User: The target is a general stress protein FMN-binding split barrel domain-containing protein from Flavobacteriaceae.

Target sequence: MNTPDIPKKGLKEIAKEVMTQAENAALITVDSAGIAHVRAMDPFAPEVDLTVWMGTNPKSLKVSQIQKNSAVSLYYFNKESASYVTLQGVASIINAKDKKERYWKKEWKGFYKNKTTDYILIKFVPYKAVIISEKYKILGDSVTWEAPKLKL

Starting binder: MLDPSKLSPEQLVALAAAIIIIASSGKGLSNEEFKKHLRKHGIDPKKFVVDEEDPDFKKVLSLLKKS

In silico complex, binder last:
């Protein structure tokens, strides 16, 4: 037996590190026919609880898809550490002015002509993450972090 | 409908790798190359669409070309 058990403690911190080091993430939304739509995003760094904020255009197809079906997935890959994080979660559309001012990247200036009408936020709150990492020796079946369950 | 919780770890790795290659390259994968990659790893490609017209995807590709 040469593979040590990976303690569950620290999986969230490992996921946050991998997500922070990745440059981009793939966002998967679902349409009314149940088909997954995939595109690259440039997210903000994950928060301690793995909440992810993303800026987008309110007229894009993904925004209407999220408003109809808030179940989404985020996929991260960090090549240097050979690490993957896949997240399942709930997305919401946020149009608060203070949040849009807080969550902004200077290099986006040419992509949103009117920040009031052309810019909106996606708040992604994960409930499950699957982590695979050569750097952290997280291989095989013991790779899942789950958030505390929401009260329904 | 696609449920990532039903994919094996190997399938999740393959999906993540394909999506990140699309995201990180100046060209990305064609839809046909993406579908072929998914099939190799037992992922049903009929349940996926790459949203090539998504303005955030175009933004990411544009920003990568500048670097």
């Amino acid at each position: 037996m040469n593979t040590p058990d990976i303690p569950k403690k620290g999986l969230k911190e490992i996921a946050k590190e991998v997500m922070t080091q990745a440059e981009n993430a793939a966002l998967i939304t679902v349409d009314s026919a149940g088909i997954a739509h995939v595109r690259a995003m440039d997210p903000f760094a994950p928060e301690v609880d793995l909440t992810v904020w993303m800026g987008t255009n309110p007229k894009s197809l993904k925004v209407s898809q999220i408003q109809k079906n808030s179940a989404v997935s985020l996929y991260y890959f960090n090549k240097e550490s050979a690490s993957y994080v896949t997240l399942q979660g709930v997305a919401s559309i946020i149009n608060a002015k203070d949040k849009k001012e807080r969550y902004w990247k200077k290099e986006w200036k040419g992509f949103y002509k009117n920040k009031t009408t052309d810019y909106i936020l996606i708040k992604f709150v994960p409930y499950k993450a699957v982590i695979i990492s050569e750097k952290y020796k997280i291989l095989g079946d013991s790779v899942t972090w789950e958030a505390p369950k929401l009260k329904l | 409908m696609l449920d990532p919780s039903k994919l094996s770890p190997e399938q999740l790795v393959a999906l993540a790798a394909a999506i990140i290659i699309i995201a990180s390259s100046g060209k990305g994968l064609s839809n046909e190359e993406f579908k072929k990659h998914l099939r190799k790893h037992g992922i049903d490609p009929k349940k996926f669409v790459v949203d090539e017209e998504d303005p955030d995807f175009k933004k990411v590709l544009s920003l990568l070309k500048k670097s």

All structures and binding effects here are model predictions, untested by experiment.

The first variant swaps binder Ala16 to Tyr, Lys46 to Arg and Pro55 to Ala. The old residues contact target Tyr75, Ile35 (faintly) and Ser60, respectively. What happens?

Advisor: It is expected to reduce affinity. Tyr16 still meets target Tyr75, but Arg46 and Ala55 find no lasting partner. The extra bulk apparently adds little, and losing proline's rigidity may hurt.

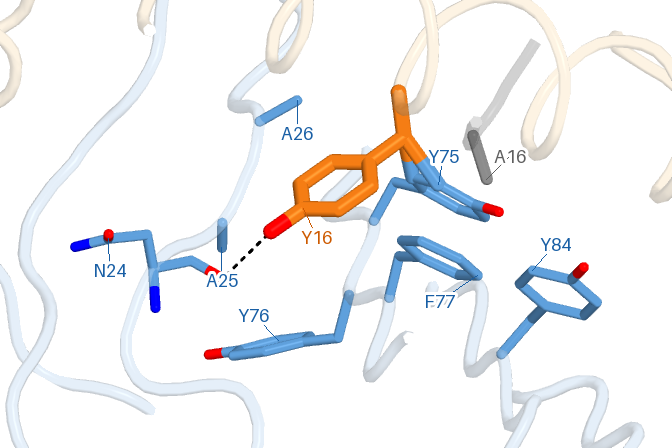
Binder Ala16 to Tyr near target Tyr75 and Phe77, with the old side chain gray, the new orange and target residues blue. In every panel, a dashed line is a polar contact in that particular model; some don't hold up in repeat predictions, and the text doesn't count them.

User: What about Val13 to Ala, Ile19 to Ala and Asp56 to Thr? On the target, Val13 touches Tyr84 and Ile132, and Ile19 touches Ala26 and Val38. Asp56 lies against Met41, hydrogen-bonds to Thr56 and Tyr112, and salt-bridges Lys62.

Advisor: Predicted affinity drops sharply, and no reliable complex emerges. Trimming hydrophobic side chains while removing a well-paired charge probably costs too much.

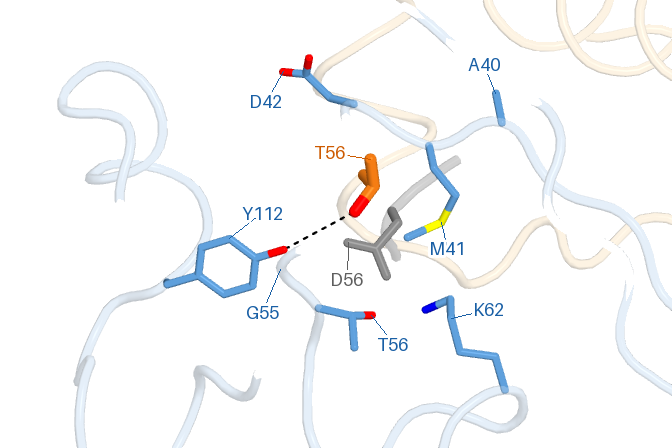
Binder Asp56 to Thr near target Thr56, Lys62 and Tyr112.

User: And Pro4 to Glu with Lys59 to Phe? Pro4 rests on target Gln88; Lys59 lies against target Trp108, Phe111 and Tyr112, hydrogen-bonding to the last.

Advisor: Affinity should stay about level, so the start remains the running best. Glu4 hydrogen-bonds to target Tyr75 and Gln88, while Phe59 keeps Trp108 and Phe111 but loses Tyr112. Gains and losses may cancel.

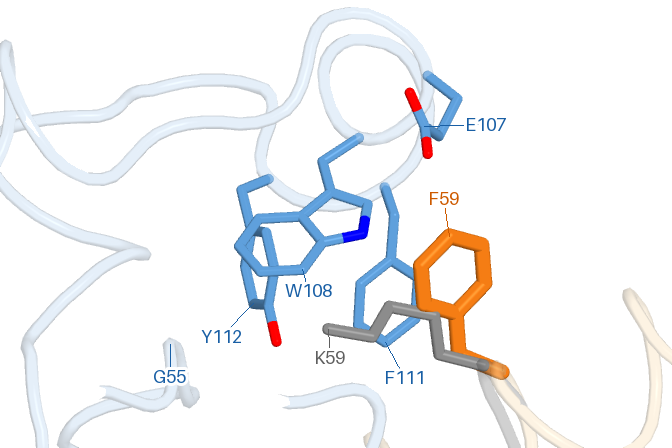
Binder Lys59 to Phe near target Trp108, Phe111 and Tyr112.

User: Next come Asp56 to His, Lys59 to Met and Leu64 to Lys. Besides the contacts already described for the first two, Leu64 grazes target Glu23 and Asn24.

Advisor: Weaker binding is expected. Lys64 gains a salt bridge with target Glu23, and Met59 touches Trp108 and Phe111. His56 hydrogen-bonds to target Tyr112 and the Gly55 backbone but gives up the Lys62 salt bridge, a plausible cause.

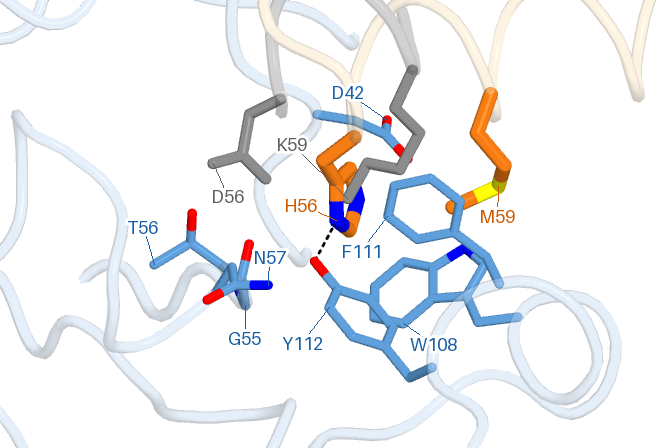
Binder Asp56 to His and Lys59 to Met near target Gly55, Trp108 and Tyr112.

User: How about Lys59 to Glu, at that aromatic cluster, with Leu64 to Phe, beside target Glu23 and Asn24?

Advisor: This pair is expected to reduce affinity. Glu59 hydrogen-bonds to target Trp108 and touches Phe111 but loses Tyr112, while Phe64 only skims Asn24. A carboxylate probably suits aromatic faces poorly.

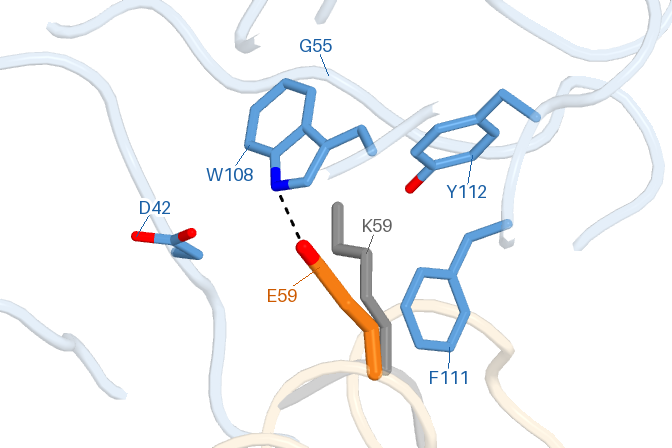
Binder Lys59 to Glu near target Trp108, Phe111 and Tyr112.

User: What of Pro9 to Val, Val50 to Gln and Pro55 to Tyr? The old residues meet target Ile132, Val38 (lightly) and Ser60.

Advisor: A large loss of affinity is predicted, with no dependable binding position. Both prolines sit early in helices, so replacing them may disturb the binder's shape, but the cause is unresolved.

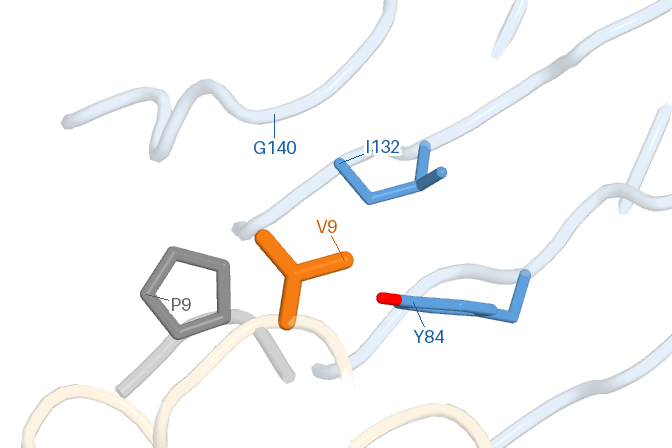
Binder Pro9 to Val near target Tyr84 and Ile132.

User: And Pro9 to Gln with Phe57 to Tyr? Pro9 leans on target Ile132, and Phe57 on target Arg39 and Ala40.

Advisor: These swaps are expected to enhance affinity, and both enter the running best. Gln9 merely brushes target Ile132 and Leu139, and Tyr57 keeps the same partners, so the contacts don't explain the gain.

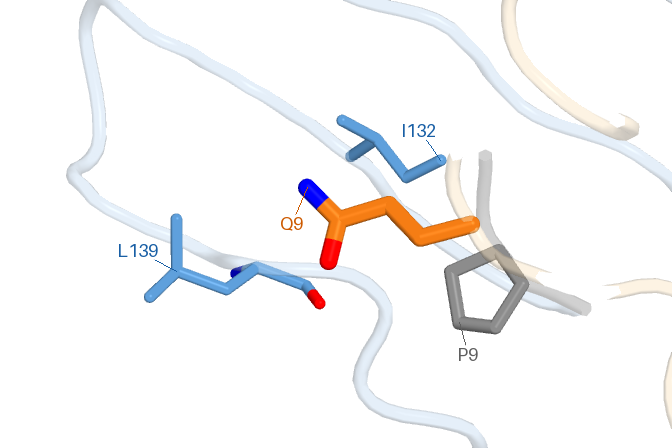
Binder Pro9 to Gln near target Ile132 and Leu139.

User: From there, what do Gln9 to Arg and Lys59 to Met do? Gln9 has only those light contacts, and Lys59 lies in the aromatic cluster.

Advisor: Little change in affinity is predicted, so neither is kept. Arg9 rests on target Ile132. Met59 covers target Trp108, Phe111 and Tyr112 without the hydrogen bond, suggesting that packing is what counts there.

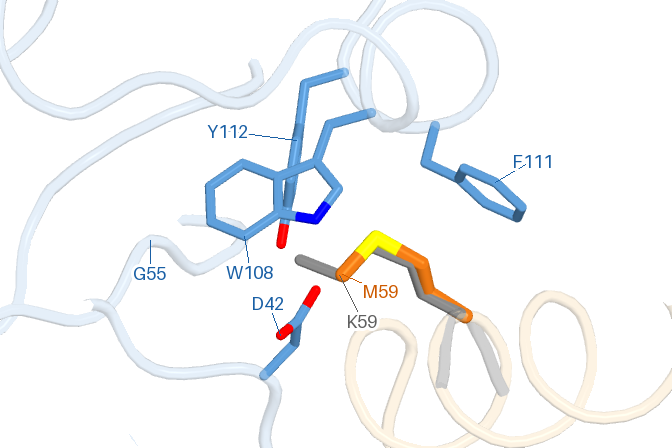
Binder Lys59 to Met near target Trp108, Phe111 and Tyr112.

User: Consider Leu2 to Phe and Asp51 to Glu. Leu2 currently has no stable partner; Asp51 pairs its backbone with target Val38 and salt-bridges target Arg39.

Advisor: Expected affinity is essentially unchanged, and the running best stands. Phe2 reaches target Ile28 and Ala36. Glu51 keeps the backbone bond but trades the salt bridge for packing and a hydrogen bond to target His37, perhaps an even exchange.

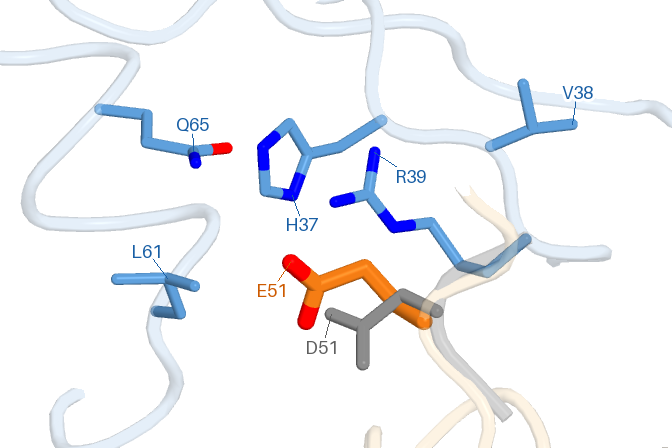
Binder Asp51 to Glu near target His37, Val38 and Arg39.

User: What about Val13 to Lys, Lys59 to Met and Leu64 to Lys? Val13 touches target Tyr84 and Ile132, Lys59 the aromatic cluster, and Leu64 just grazes target Asn24.

Advisor: The variant is expected to enhance affinity and becomes the running best. Lys64 salt-bridges target Glu23 and hydrogen-bonds to Asn24, Met59 covers the aromatics, and Lys13 hardly reaches Gly140. Binder Ile20, Ile22 and Ala23 also gain packing. The new charge pair is a plausible contributor, though no swap is isolated.

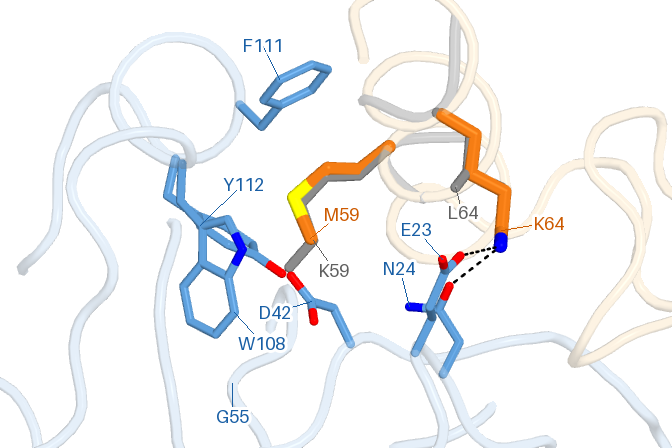
Binder Lys59 to Met and Leu64 to Lys near target Glu23, Asn24 and Phe111.

User: Then Asp51 to Asn, Asp54 to Asn and Lys64 to Ala? Both aspartates salt-bridge target Arg39, Asp54 also pairs with target Lys62, and Lys64 holds target Glu23 and Asn24.

Advisor: Affinity is expected to fall steeply, and the binder's placement becomes uncertain. Asparagine keeps aspartate's shape without its charge, and alanine cannot pair with glutamate, so lost salt bridges are the likely cause.

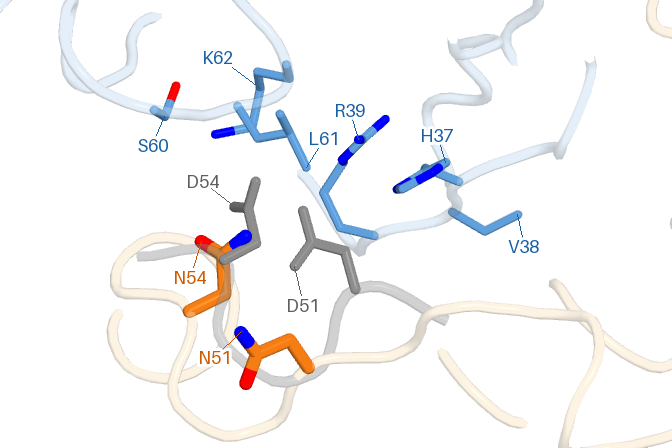
Binder Asp51 to Asn and Asp54 to Asn near target Arg39 and Lys62.

User: How do Leu2 to Lys and Tyr57 to Phe fare? Leu2 now sits on target Val30 and Ala36, and Tyr57 on target Arg39 and Ala40.

Advisor: They are expected to reduce affinity. Lys2 leaves its hydrophobic patch. Phe57 keeps its partners, but binder Ile22 loses those same target residues, so the hydroxyl might help indirectly.

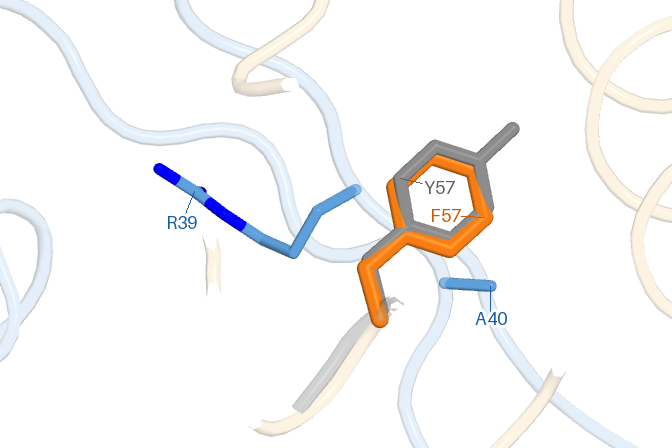
Binder Tyr57 to Phe near target Arg39 and Ala40.

User: What if Tyr57 to Phe comes with Ile20 to Leu instead? Ile20 nestles against target Phe77 and Tyr84.

Advisor: Predicted affinity again declines. Leu20 trades target Tyr84 for Tyr76, and binder Ile22 again loses target Arg39 and Ala40. The shared swap points toward tyrosine at 57, without proving it.

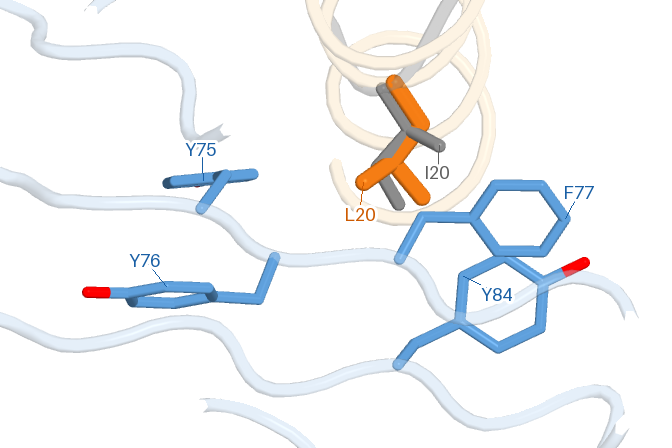
Binder Ile20 to Leu near target Tyr76, Phe77 and Tyr84.

User: And Phe34 to Tyr, Asp51 to Glu and Lys64 to Phe? On the target, Phe34 brushes Val38, Asp51 bonds with Val38 and Arg39, and Lys64 with Glu23 and Asn24.

Advisor: Much weaker binding is expected. Tyr34 stays marginal and Glu51 keeps both bonds, but Phe64 loses its polar links. Since Glu51 seemed tolerated earlier, suspicion falls on Phe64 or on Tyr34 unsettling the binder's fold.

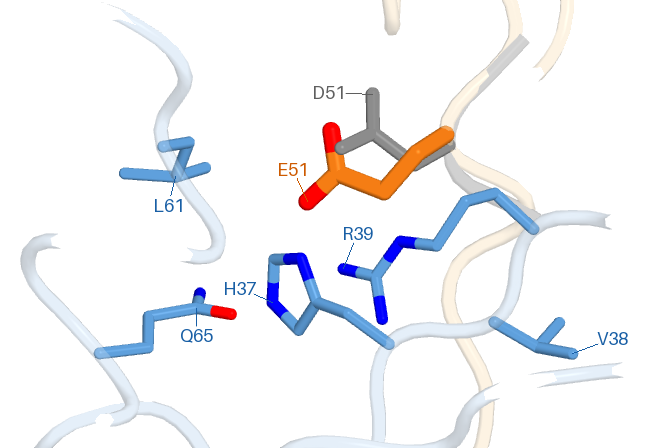
Binder Asp51 to Glu near target His37, Arg39 and Leu61.

User: What about Ile20 to Tyr, Val49 to Pro and Ser62 to Ile? On the target, Ile20 meets Phe77 and Tyr84, Val49 pairs backbones with Ala36 and Val38, and Ser62 touches Phe111.

Advisor: This is expected to reduce affinity greatly. Tyr20 loses target Tyr84, while Ile62 stays on Phe111. Pro49 has no backbone NH and loses the bond to target Ala36, probably weakening the strand pairing.

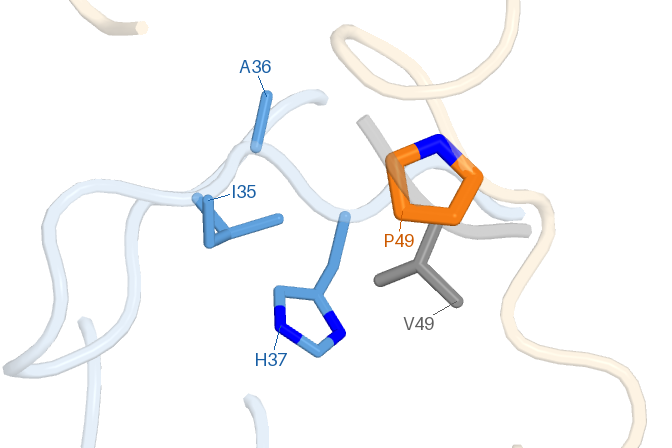
Binder Val49 to Pro near target Ile35, Ala36 and His37.

User: And Met1 to His with Asp56 to Lys? Met1 touches target Ala71 and Gln88; Asp56 bonds to target Thr56, Tyr112 and Lys62.

Advisor: Expected affinity plunges, leaving no trustworthy model of the complex. A positive charge facing target Lys62 would plausibly turn attraction into repulsion.

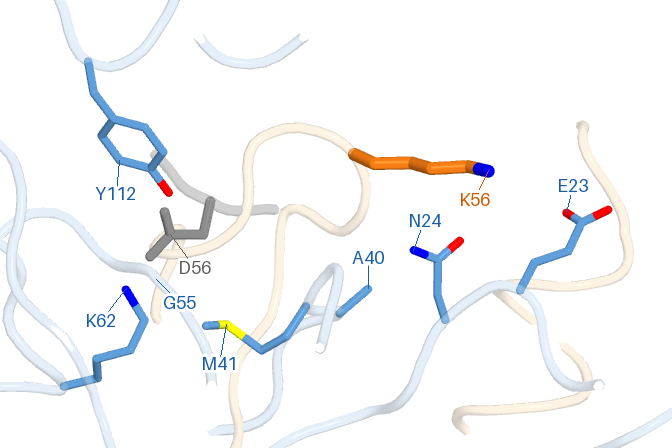
Binder Asp56 to Lys, overlaid on the earlier design's pose, near target Met41, Lys62 and Tyr112.

User: How about Ile20 to Leu, Asp56 to Trp and Leu63 to Phe? Ile20 and Asp56 have the partners just described, and Leu63 lies on target Glu107 and Phe111.

Advisor: The prediction is a severe loss of affinity, with no settled binding arrangement. Tryptophan is probably too bulky for aspartate's polar site and cannot form its salt bridge, though the other swaps may contribute.

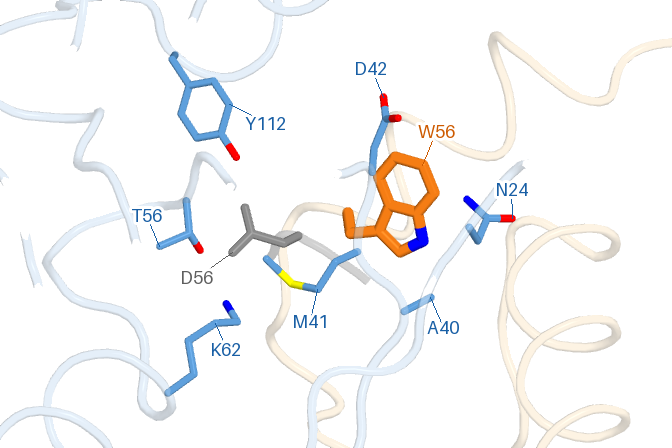
Binder Asp56 to Trp near target Thr56, Lys62 and Tyr112.

User: What of Lys13 to Val, Ile20 to Ala and Met59 to Lys? On the target, Lys13 skims Gly140, Ile20 meets Phe77 and Tyr84, and Met59 covers the aromatic cluster.

Advisor: Together they are expected to reduce affinity. Val13 makes only faint contacts, Lys59 regains its hydrogen bond to target Tyr112, and Ala20 loses Tyr84. Alanine may be too small for that aromatic surface.

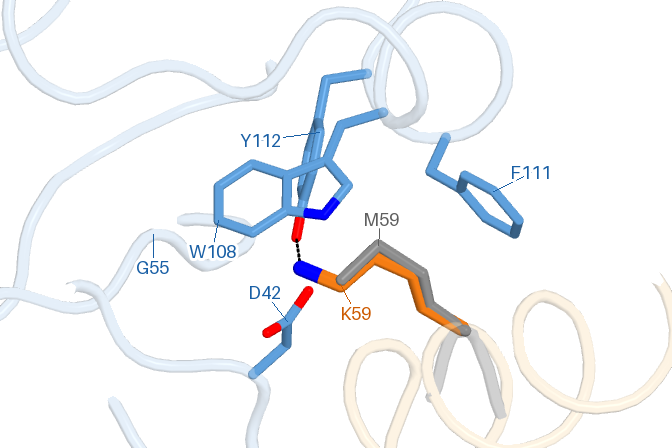
Binder Met59 to Lys near target Trp108, Phe111 and Tyr112.

User: Which design is best overall, and what does this target want?

Advisor: The best carries Pro9 to Gln, Val13 to Lys, Phe57 to Tyr, Lys59 to Met and Leu64 to Lys. It is expected to bind far more strongly than the start, with a confidently modelled interface.

Final binder: MLDPSKLSQEQLKALAAAIIIIASSGKGLSNEEFKKHLRKHGIDPKKFVVDEEDPDYKMVLSLKKKS

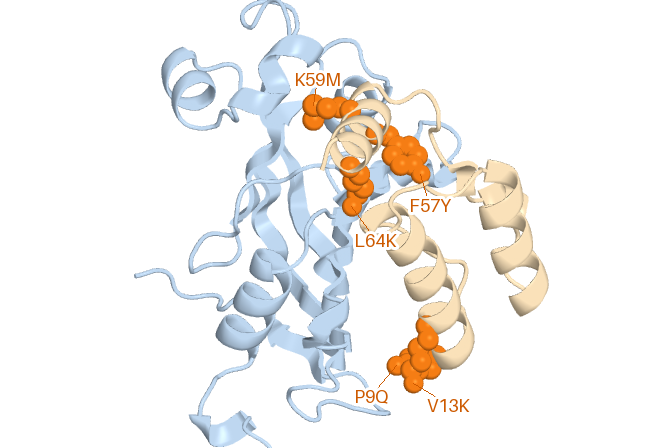
The final complex, with the target pale blue, the binder pale orange and side chains changed from the start as orange spheres.

The predictions favor a binder strand, from Lys47 to Asp51, that pairs its backbone with target Ala36 and Val38. They also favor complementary charges: binder Asp51 (or Glu) and Asp54 against target Arg39, Asp56 against target Lys62, and Lys64 against target Glu23. Every variant replacing Asp56 loses predicted affinity.

For packing, they favor binder Ile19 and Ile22 around target Val38, Ile20 against target Phe77 and Tyr84, Tyr57 over target Arg39 and Ala40, and a long side chain such as Met59 across target Trp108, Phe111 and Tyr112.

They disfavor neutralizing or reversing the paired charges, proline at binder position 49, an acid at 59, phenylalanine at 64, and replacing Ile20 or Pro55. Because swaps always come in groups, each single-position preference remains an inference.